# Mutating a nanobody against the repressor AseR

The target is the HTH-type transcriptional repressor AseR: MGITKTEHFTEEQNELAILAKAIGHPARIAIIQHLIKVNSCICGDIVNELPLSQPTVSQHLKELKNAGLIKGNFEGNAICYCLNEEGFDKIKGFFEHINIYLENKKTQCC

The starting nanobody, numbered sequentially along its chain: QVQLVESGGGLVQAGGSLRLSCAASGSIYRTVISGWYRQAPGKQRELVAVINILGLTQYADSVEGRSTISSDNAKNTVYLQLSSLKPEDTAVYYCNALLRTRDGGRLLQEYWGQGTQVTVSS

This is the structural model for those sequences.
């Protein structure tokens, strides 16, 4: 459980920070890369594909899900995890915002 | 297919205001970032304003303080409010968006509108 920092920053800044924090770990990057590699949702245990223990993988999946970067759903006795397109579109929007600035600046200090 | 259609351009006196609209015709699933650009005769197209899916905005220095970009996701429309218009604001204004359609597997693509003329007289 996290106590929000909304009093000091805008809602948009806090939402983006949650997304960026969720990506900001090698284990979570590896999980995302694995979901891309298999080009589908993953049902059941993905521990065999990662150099991580099962409790560690479960913690990282929870972090990704709570941030909105993956979705989990039950199919029978297993939970299936998929990349969440909307979460990554938000990240894409921020990087496009930065790219547009960098492409359109003419003269800047630094 | 998605088409972006600008409206709200026209002839205004210096010091006046305009509200430009950019409506997406077609089945929009999600817009990632939208923007307004402008091109005056003999000049390169330049950024005016952008807004992304999180609501973060950026404005060109030339319009900062006298423009507001906003979006209405329910109507798939992006607005640019320009005030304190100057003759140098005369240009064709284009909207641009990076978005996914409901058709075609939700491929993320960039679209441009046809443009709307804004003319500011002294």
């Amino acid at each position: 459980m996290g106590i929000t920092k909304t009093e000091h920053f805008t809602e948009e800044q806090n939402e983006l920070a949650i997304l960026a924090k969720a990506i900001g770990h090698p284990a979570r990057i590896a999980i995302i890369q694995h979901l891309i590699k298999v080009n589908s949702c993953i049902c059941g245990d993905i521990v065999n594909e990662l150099p991580l223990s099962q409790p560690t993988v479960s913690q990282h999946l929870k972090e990704l899900k709570n941030a909105g970067l993956i979705k989990g759903n039950f199919e029978g006795n297993a939970i299936c995890y998929c990349l969440n397109e909307e979460g990554f579109d938000k990240i894409k929007g921020f990087f496009e915002h930065i790219n547009i600035y960098l492409e359109n600046k003419k003269t800047q200090c630094c | 297919q998605v088409q972006l259609v600008e409206s709200g351009g026209g002839l205004v006196q210096a010091g006046g205001s305009l509200r430009l609209s950019c409506a997406a015709s077609g089945s929009i699933y999600r817009t990632v970032i939208s923007g307004w650009y402008r091109q005056a005769p003999g000049k390169q197209r330049e950024l005016v304003a952008v807004i992304n899916i999180l609501g973060l905005t950026q404005y060109a220095d030339s319009v900062e303080g006298r423009s507001t970009i906003s979006s209405d996701n329910a109507k798939n429309t992006v607005y640019l409010q320009l005030s304190s218009l100057k003759p140098e604001d005369t240009a064709v204004y284009y909207c641009n968006a990076l978005l996914r359609t409901r058709d075609g597997g939700r491929l993320l693509q960039e679209y441009w509108g046809q443009g709307t003329q804004v003319t500011v007289s002294s």

All structures and binding changes here are computational predictions, not measurements.

## R to L at position 30

Is R to L at position 30 a gain-of-affinity mutation? No, predicted affinity falls sharply. In the binder's CDR1 loop, R30 forms salt bridges with target E85 and D89 and rests against E86. Leucine keeps only a contact with D89. This acidic patch probably needs a positive partner, which leucine cannot supply, so we keep the starting design.

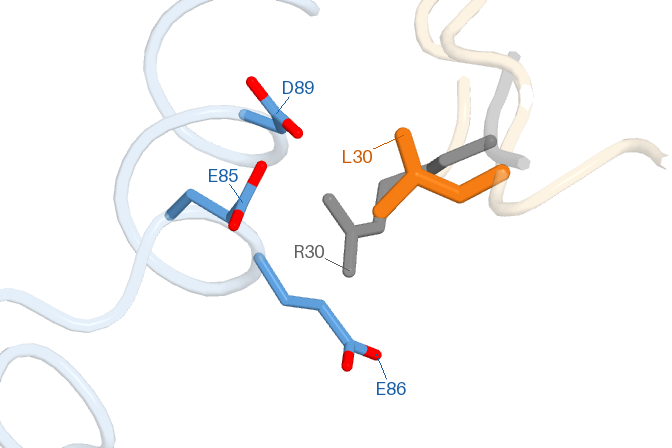
R to L at position 30 beside E85, E86 and D89, with the old side chain gray, the new one orange and target residues blue. Here and below, any dashes link polar atoms that lie close in one sampled model; the text follows the consensus of the predictions, so the two can differ.

## E to Y at position 110

How would E to Y at position 110 change the interaction with the target? It is predicted to strengthen it. The CDR3 glutamate has no lasting target contact, whereas tyrosine lies against target E96 and hydrogen bonds to it. Binder I33 also picks up target I100, though binder I53 loses D89. Adding a ring and removing a negative charge near E96 could both help. This becomes the best design so far.

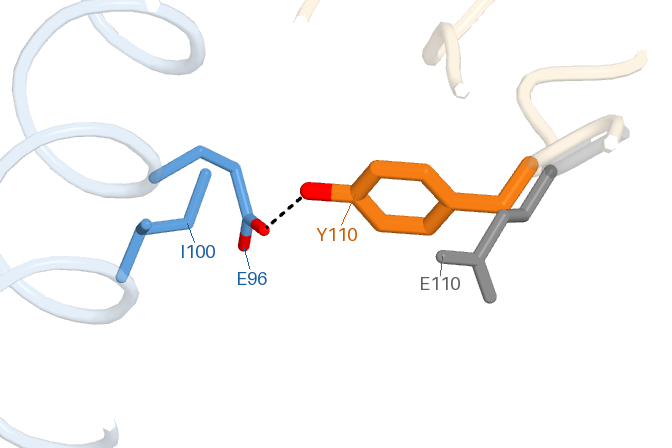
E to Y at position 110, with target E96 and I100.

## R to N at position 30, I to V at 33 and L to F at 56

Would these three mutations make the binder better? Probably not; predicted binding is weaker. N30 replaces both salt bridges with a hydrogen bond to target D89. The smaller V33 gives up target E96, H97 and I100, touching G93 instead. In CDR2, F56 adds target Q13 and L16 to leucine's E12 and F94. The lost charge is a plausible culprit, but the effects cannot be separated, and none of the mutations is kept.

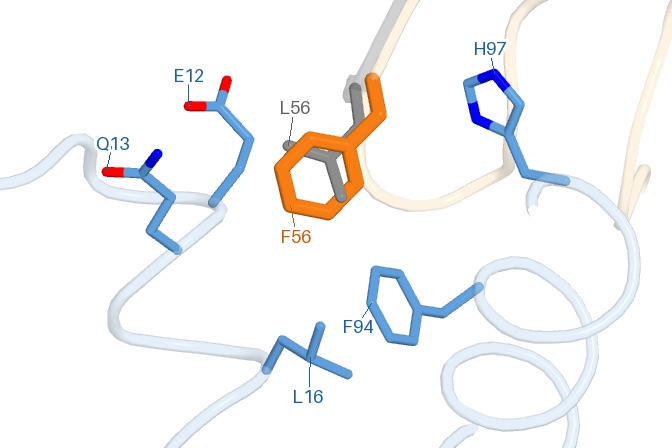
L to F at position 56, with target E12, Q13, L16, F94 and H97.

## L to N at position 54

Does L to N at position 54 raise affinity? No, predicted affinity is about the same. In CDR2, L54 nestles against target E12, E15, L16 and K90. Asparagine exchanges all that for a hydrogen bond to the K90 backbone, which may offset the lost packing. Leucine stays.

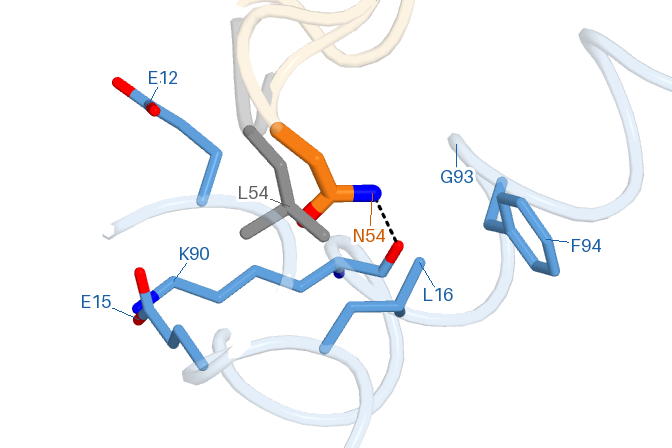
L to N at position 54, with target E12, E15, L16, K90, G93 and F94.

## T to L at position 57

What would T to L at position 57 do to the interaction? It likely wouldn't change it, according to the prediction. Either side chain at this CDR2 position only grazes target H97, so the extra hydrophobic surface seems to have little to work with. Threonine stays.

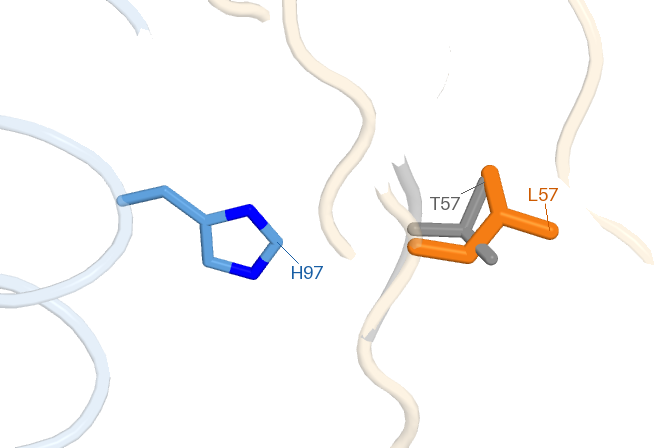
T to L at position 57, with target H97.

## Q to T at position 58

Would Q to T at position 58 improve the binder? Probably, yes: modelled binding is stronger. Both CDR2 residues touch target H97 and hydrogen bond to it, and threonine actually loses glutamine's contact with target Y101. The contacts alone don't explain the gain, though a shorter side chain may give up less freedom to make the same bond. T58 joins Y110 in the best design so far.

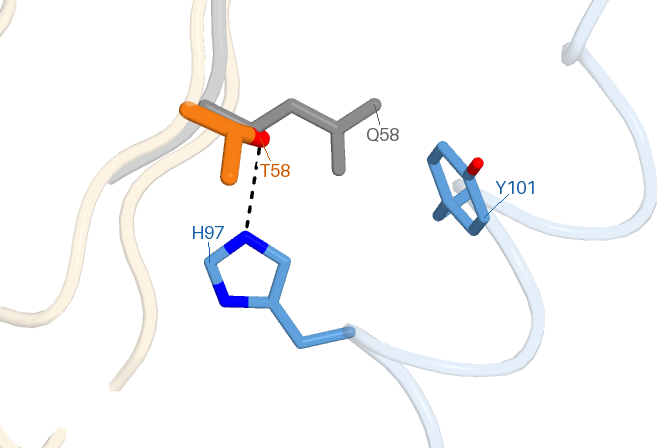
Q to T at position 58, with target H97 and Y101.

## V to I at position 32

Is V to I at position 32 a gain-of-affinity mutation? No, computed affinity is essentially unchanged. Valine in CDR1 sits against target D89 and K92, and so does isoleucine. Both are branched and hydrophobic, and the added carbon finds no new partner. We keep valine.

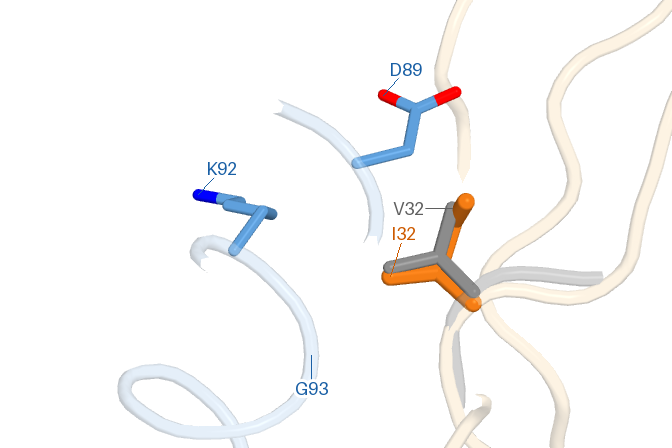
V to I at position 32, with target D89, K92 and G93.

## V to N at position 32

How would V to N at position 32 affect the interaction? It is expected to weaken it. Asparagine still touches target K92 and trades valine's packing on D89 for hydrogen bonds to the backbone of D89 and G93. Elsewhere, the binder gains contacts with E85 and D89 but loses ones with I100 and K92. A polar group must shed water to sit here, and the new bonds may not repay that cost. Valine remains.

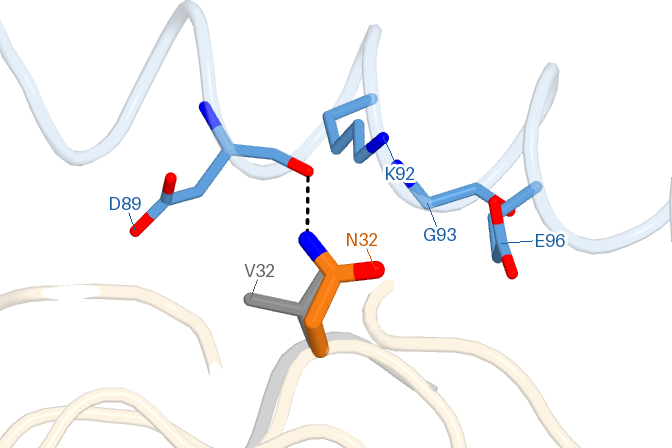
V to N at position 32, with target D89, K92, G93 and E96.

## L to K at position 56

Would L to K at position 56 make the binder better? Probably not; predicted binding looks unchanged. Lysine leaves leucine's partners, target E12 and F94, and lies against H97 without forming a salt bridge. The position seems tolerant, perhaps because a flexible chain can find another surface. The mutation is not kept.

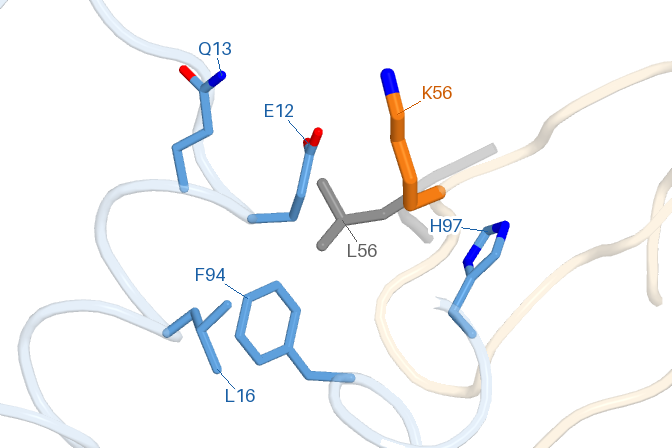
L to K at position 56, with target E12, Q13, L16, F94 and H97.

## T to R at position 58, R to G at 106 and Y to R at 110

Do these three mutations raise affinity? No, predicted affinity drops steeply. R58 abandons target H97, hydrogen bond included, for Y101, and binder N52 and V50 lose H97 too. In CDR3, glycine removes R106's salt bridge to target E85. R110 replaces tyrosine's packing and hydrogen bond with a salt bridge to target E96. That bridge and a few new contacts elsewhere apparently cannot cover the losses, although no single mutation can be blamed. All three are dropped.

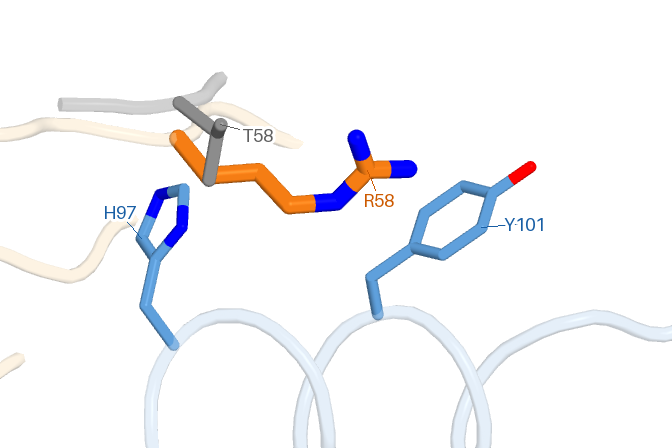
T to R at position 58, with target H97 and Y101.

## R to L at position 30, R to S at 100 and L to Y at 108

How would this trio change the interaction? It would weaken it greatly, the model predicts. L30 again merely touches target D89. In CDR3, R100 forms salt bridges with target E85 and D89, while serine makes no stable contact. Y108 keeps leucine's contact with target K92 and adds a hydrogen bond to D89. Although binder R106 now reaches D89 too, stripping two arginines from the acidic patch probably dominates, as L30 alone was already costly. None is carried forward.

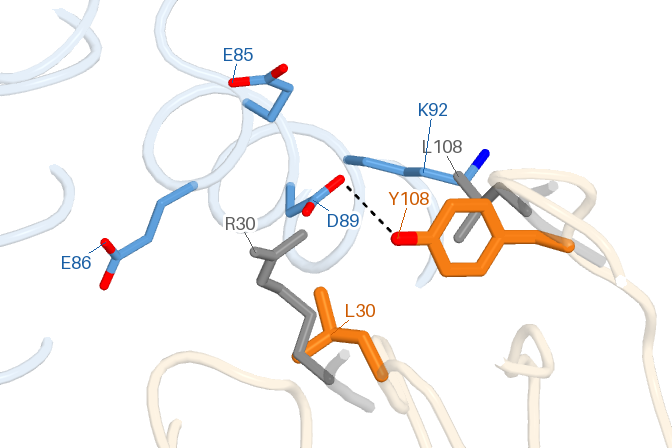
R to L at position 30 and L to Y at 108, with target E85, E86, D89 and K92.

## N to R at position 52

Would N to R at position 52 improve the binder? Probably not; predicted binding looks far worse. In CDR2, N52 sits on target G93 and hydrogen bonds to H97. Arginine touches G93, F94 and H97 and forms a salt bridge with target E12, but the H97 hydrogen bond goes, and binder L56 loses F94. The contacts don't readily explain so large a drop, though arginine may crowd this close approach to the target helix. Asparagine stays.

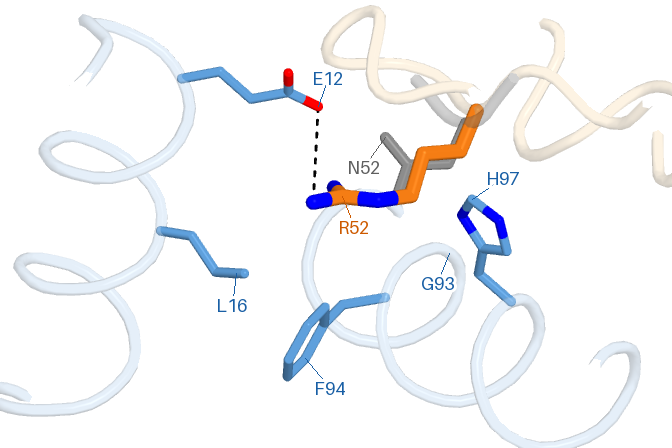
N to R at position 52, with target E12, L16, G93, F94 and H97.

## R to H at position 100

Is R to H at position 100 a gain-of-affinity mutation? No, it reduces predicted affinity. Histidine still touches target E85, but one hydrogen bond to D89 replaces arginine's salt bridges with both residues. Shorter and mostly uncharged at neutral pH, histidine is probably a poorer match for these carboxylates. We keep R100.

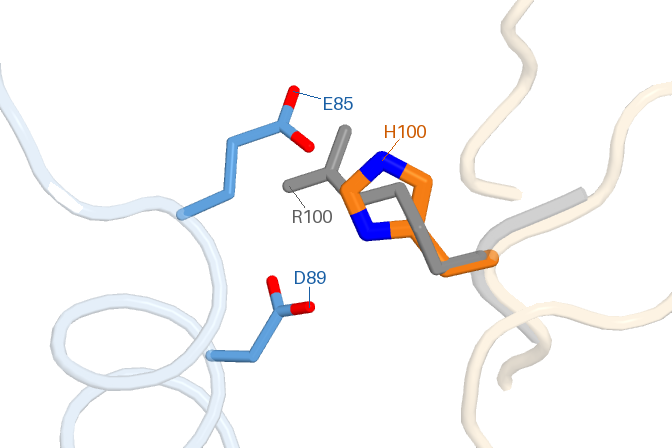
R to H at position 100, with target E85 and D89.

## V to S at position 32

What would V to S at position 32 do to the interaction? It would weaken it, by this prediction. Serine hydrogen bonds to the backbone of target D89 but loses valine's packing against D89 and K92. As with asparagine, a backbone bond seems a poor substitute for a branched hydrophobic side chain here. Valine is retained.

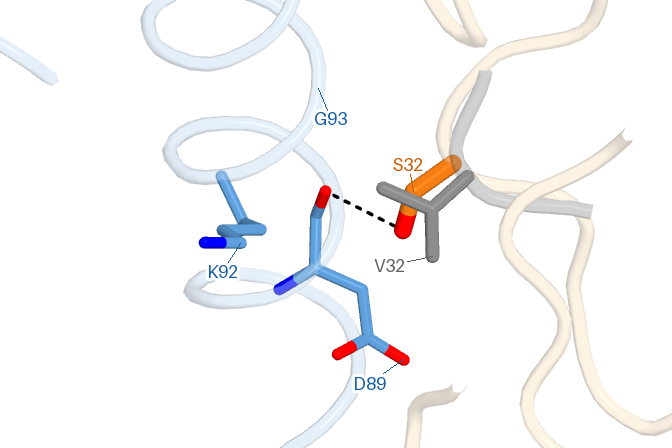
V to S at position 32, with target D89, K92 and G93.

## Y to F at position 110

Would Y to F at position 110 make the binder better? Probably not; modelled binding is about the same. Phenylalanine still lies against target E96 but has no hydroxyl for a hydrogen bond. That suggests tyrosine's earlier gain came mostly from the ring, the removal of glutamate, or both. Tyrosine stays.

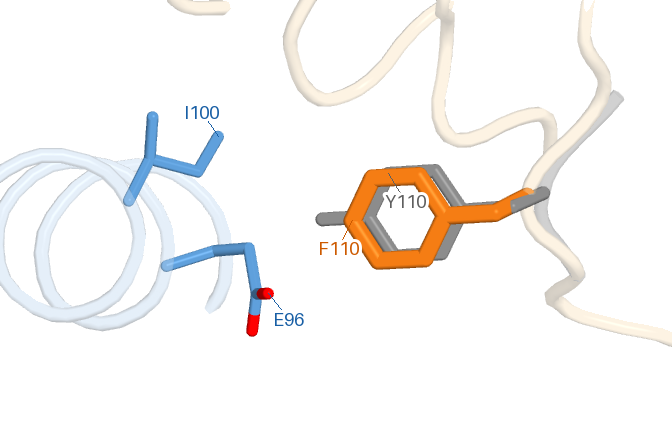
Y to F at position 110, with target E96 and I100.

## V to I at position 32, L to M at 56 and L to S at 108

Do these three mutations raise affinity? Yes, predicted affinity improves. I32 keeps valine's contacts with target D89 and K92. M56 holds on to target E12 and F94 and also reaches the hydrophobic L16. S108 swaps leucine's packing against target K92 for a hydrogen bond, and binder L98 gains a contact with E96. Since I32 alone made little difference, the gain may come from M56, S108 or the combination. All three are kept.

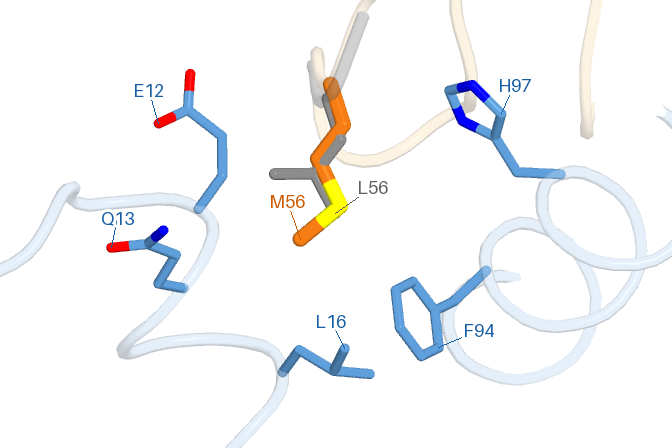
L to M at position 56, with target E12, Q13, L16, F94 and H97.

## What AseR wants from a binder

The best design overall carries I32, M56, T58, S108 and Y110: QVQLVESGGGLVQAGGSLRLSCAASGSIYRTIISGWYRQAPGKQRELVAVINILGMTTYADSVEGRSTISSDNAKNTVYLQLSSLKPEDTAVYYCNALLRTRDGGRLSQYYWGQGTQVTVSS

It is predicted to bind far better than the starting nanobody, and its interface is modelled with confidence.

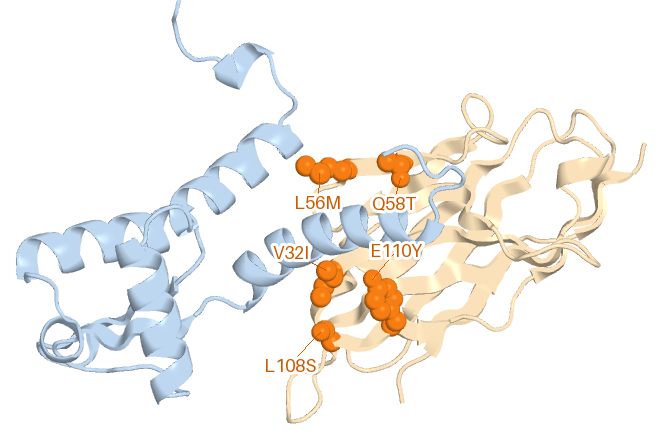
The final complex, with the target pale blue, the binder pale orange and the side chains that differ from the start as orange spheres.

The predictions favor positive charge facing target E85 and D89, supplied by binder R30, R100 and R106. The evidence is firmest for 30 and 100, each of which was mutated alone.

Along the same target helix, they favor valine or isoleucine at binder position 32 against D89 and K92, and an aromatic ring at 110 against E96. Compact polar residues, N52 and T58, suit target H97. Binder I33, L47 and V50 cover target I100 with hydrophobic side chains, though none was tested alone.

Binder positions 54, 56 and 57 look more forgiving. Methionine at 56, reaching target L16 and F94, and serine at 108, bonding to K92, are favored only as part of a combination.

The predictions argue against removing the arginines at the acidic patch, putting small polar residues at 32 or placing arginine at 52, even when the replacement brings a new hydrogen bond or salt bridge.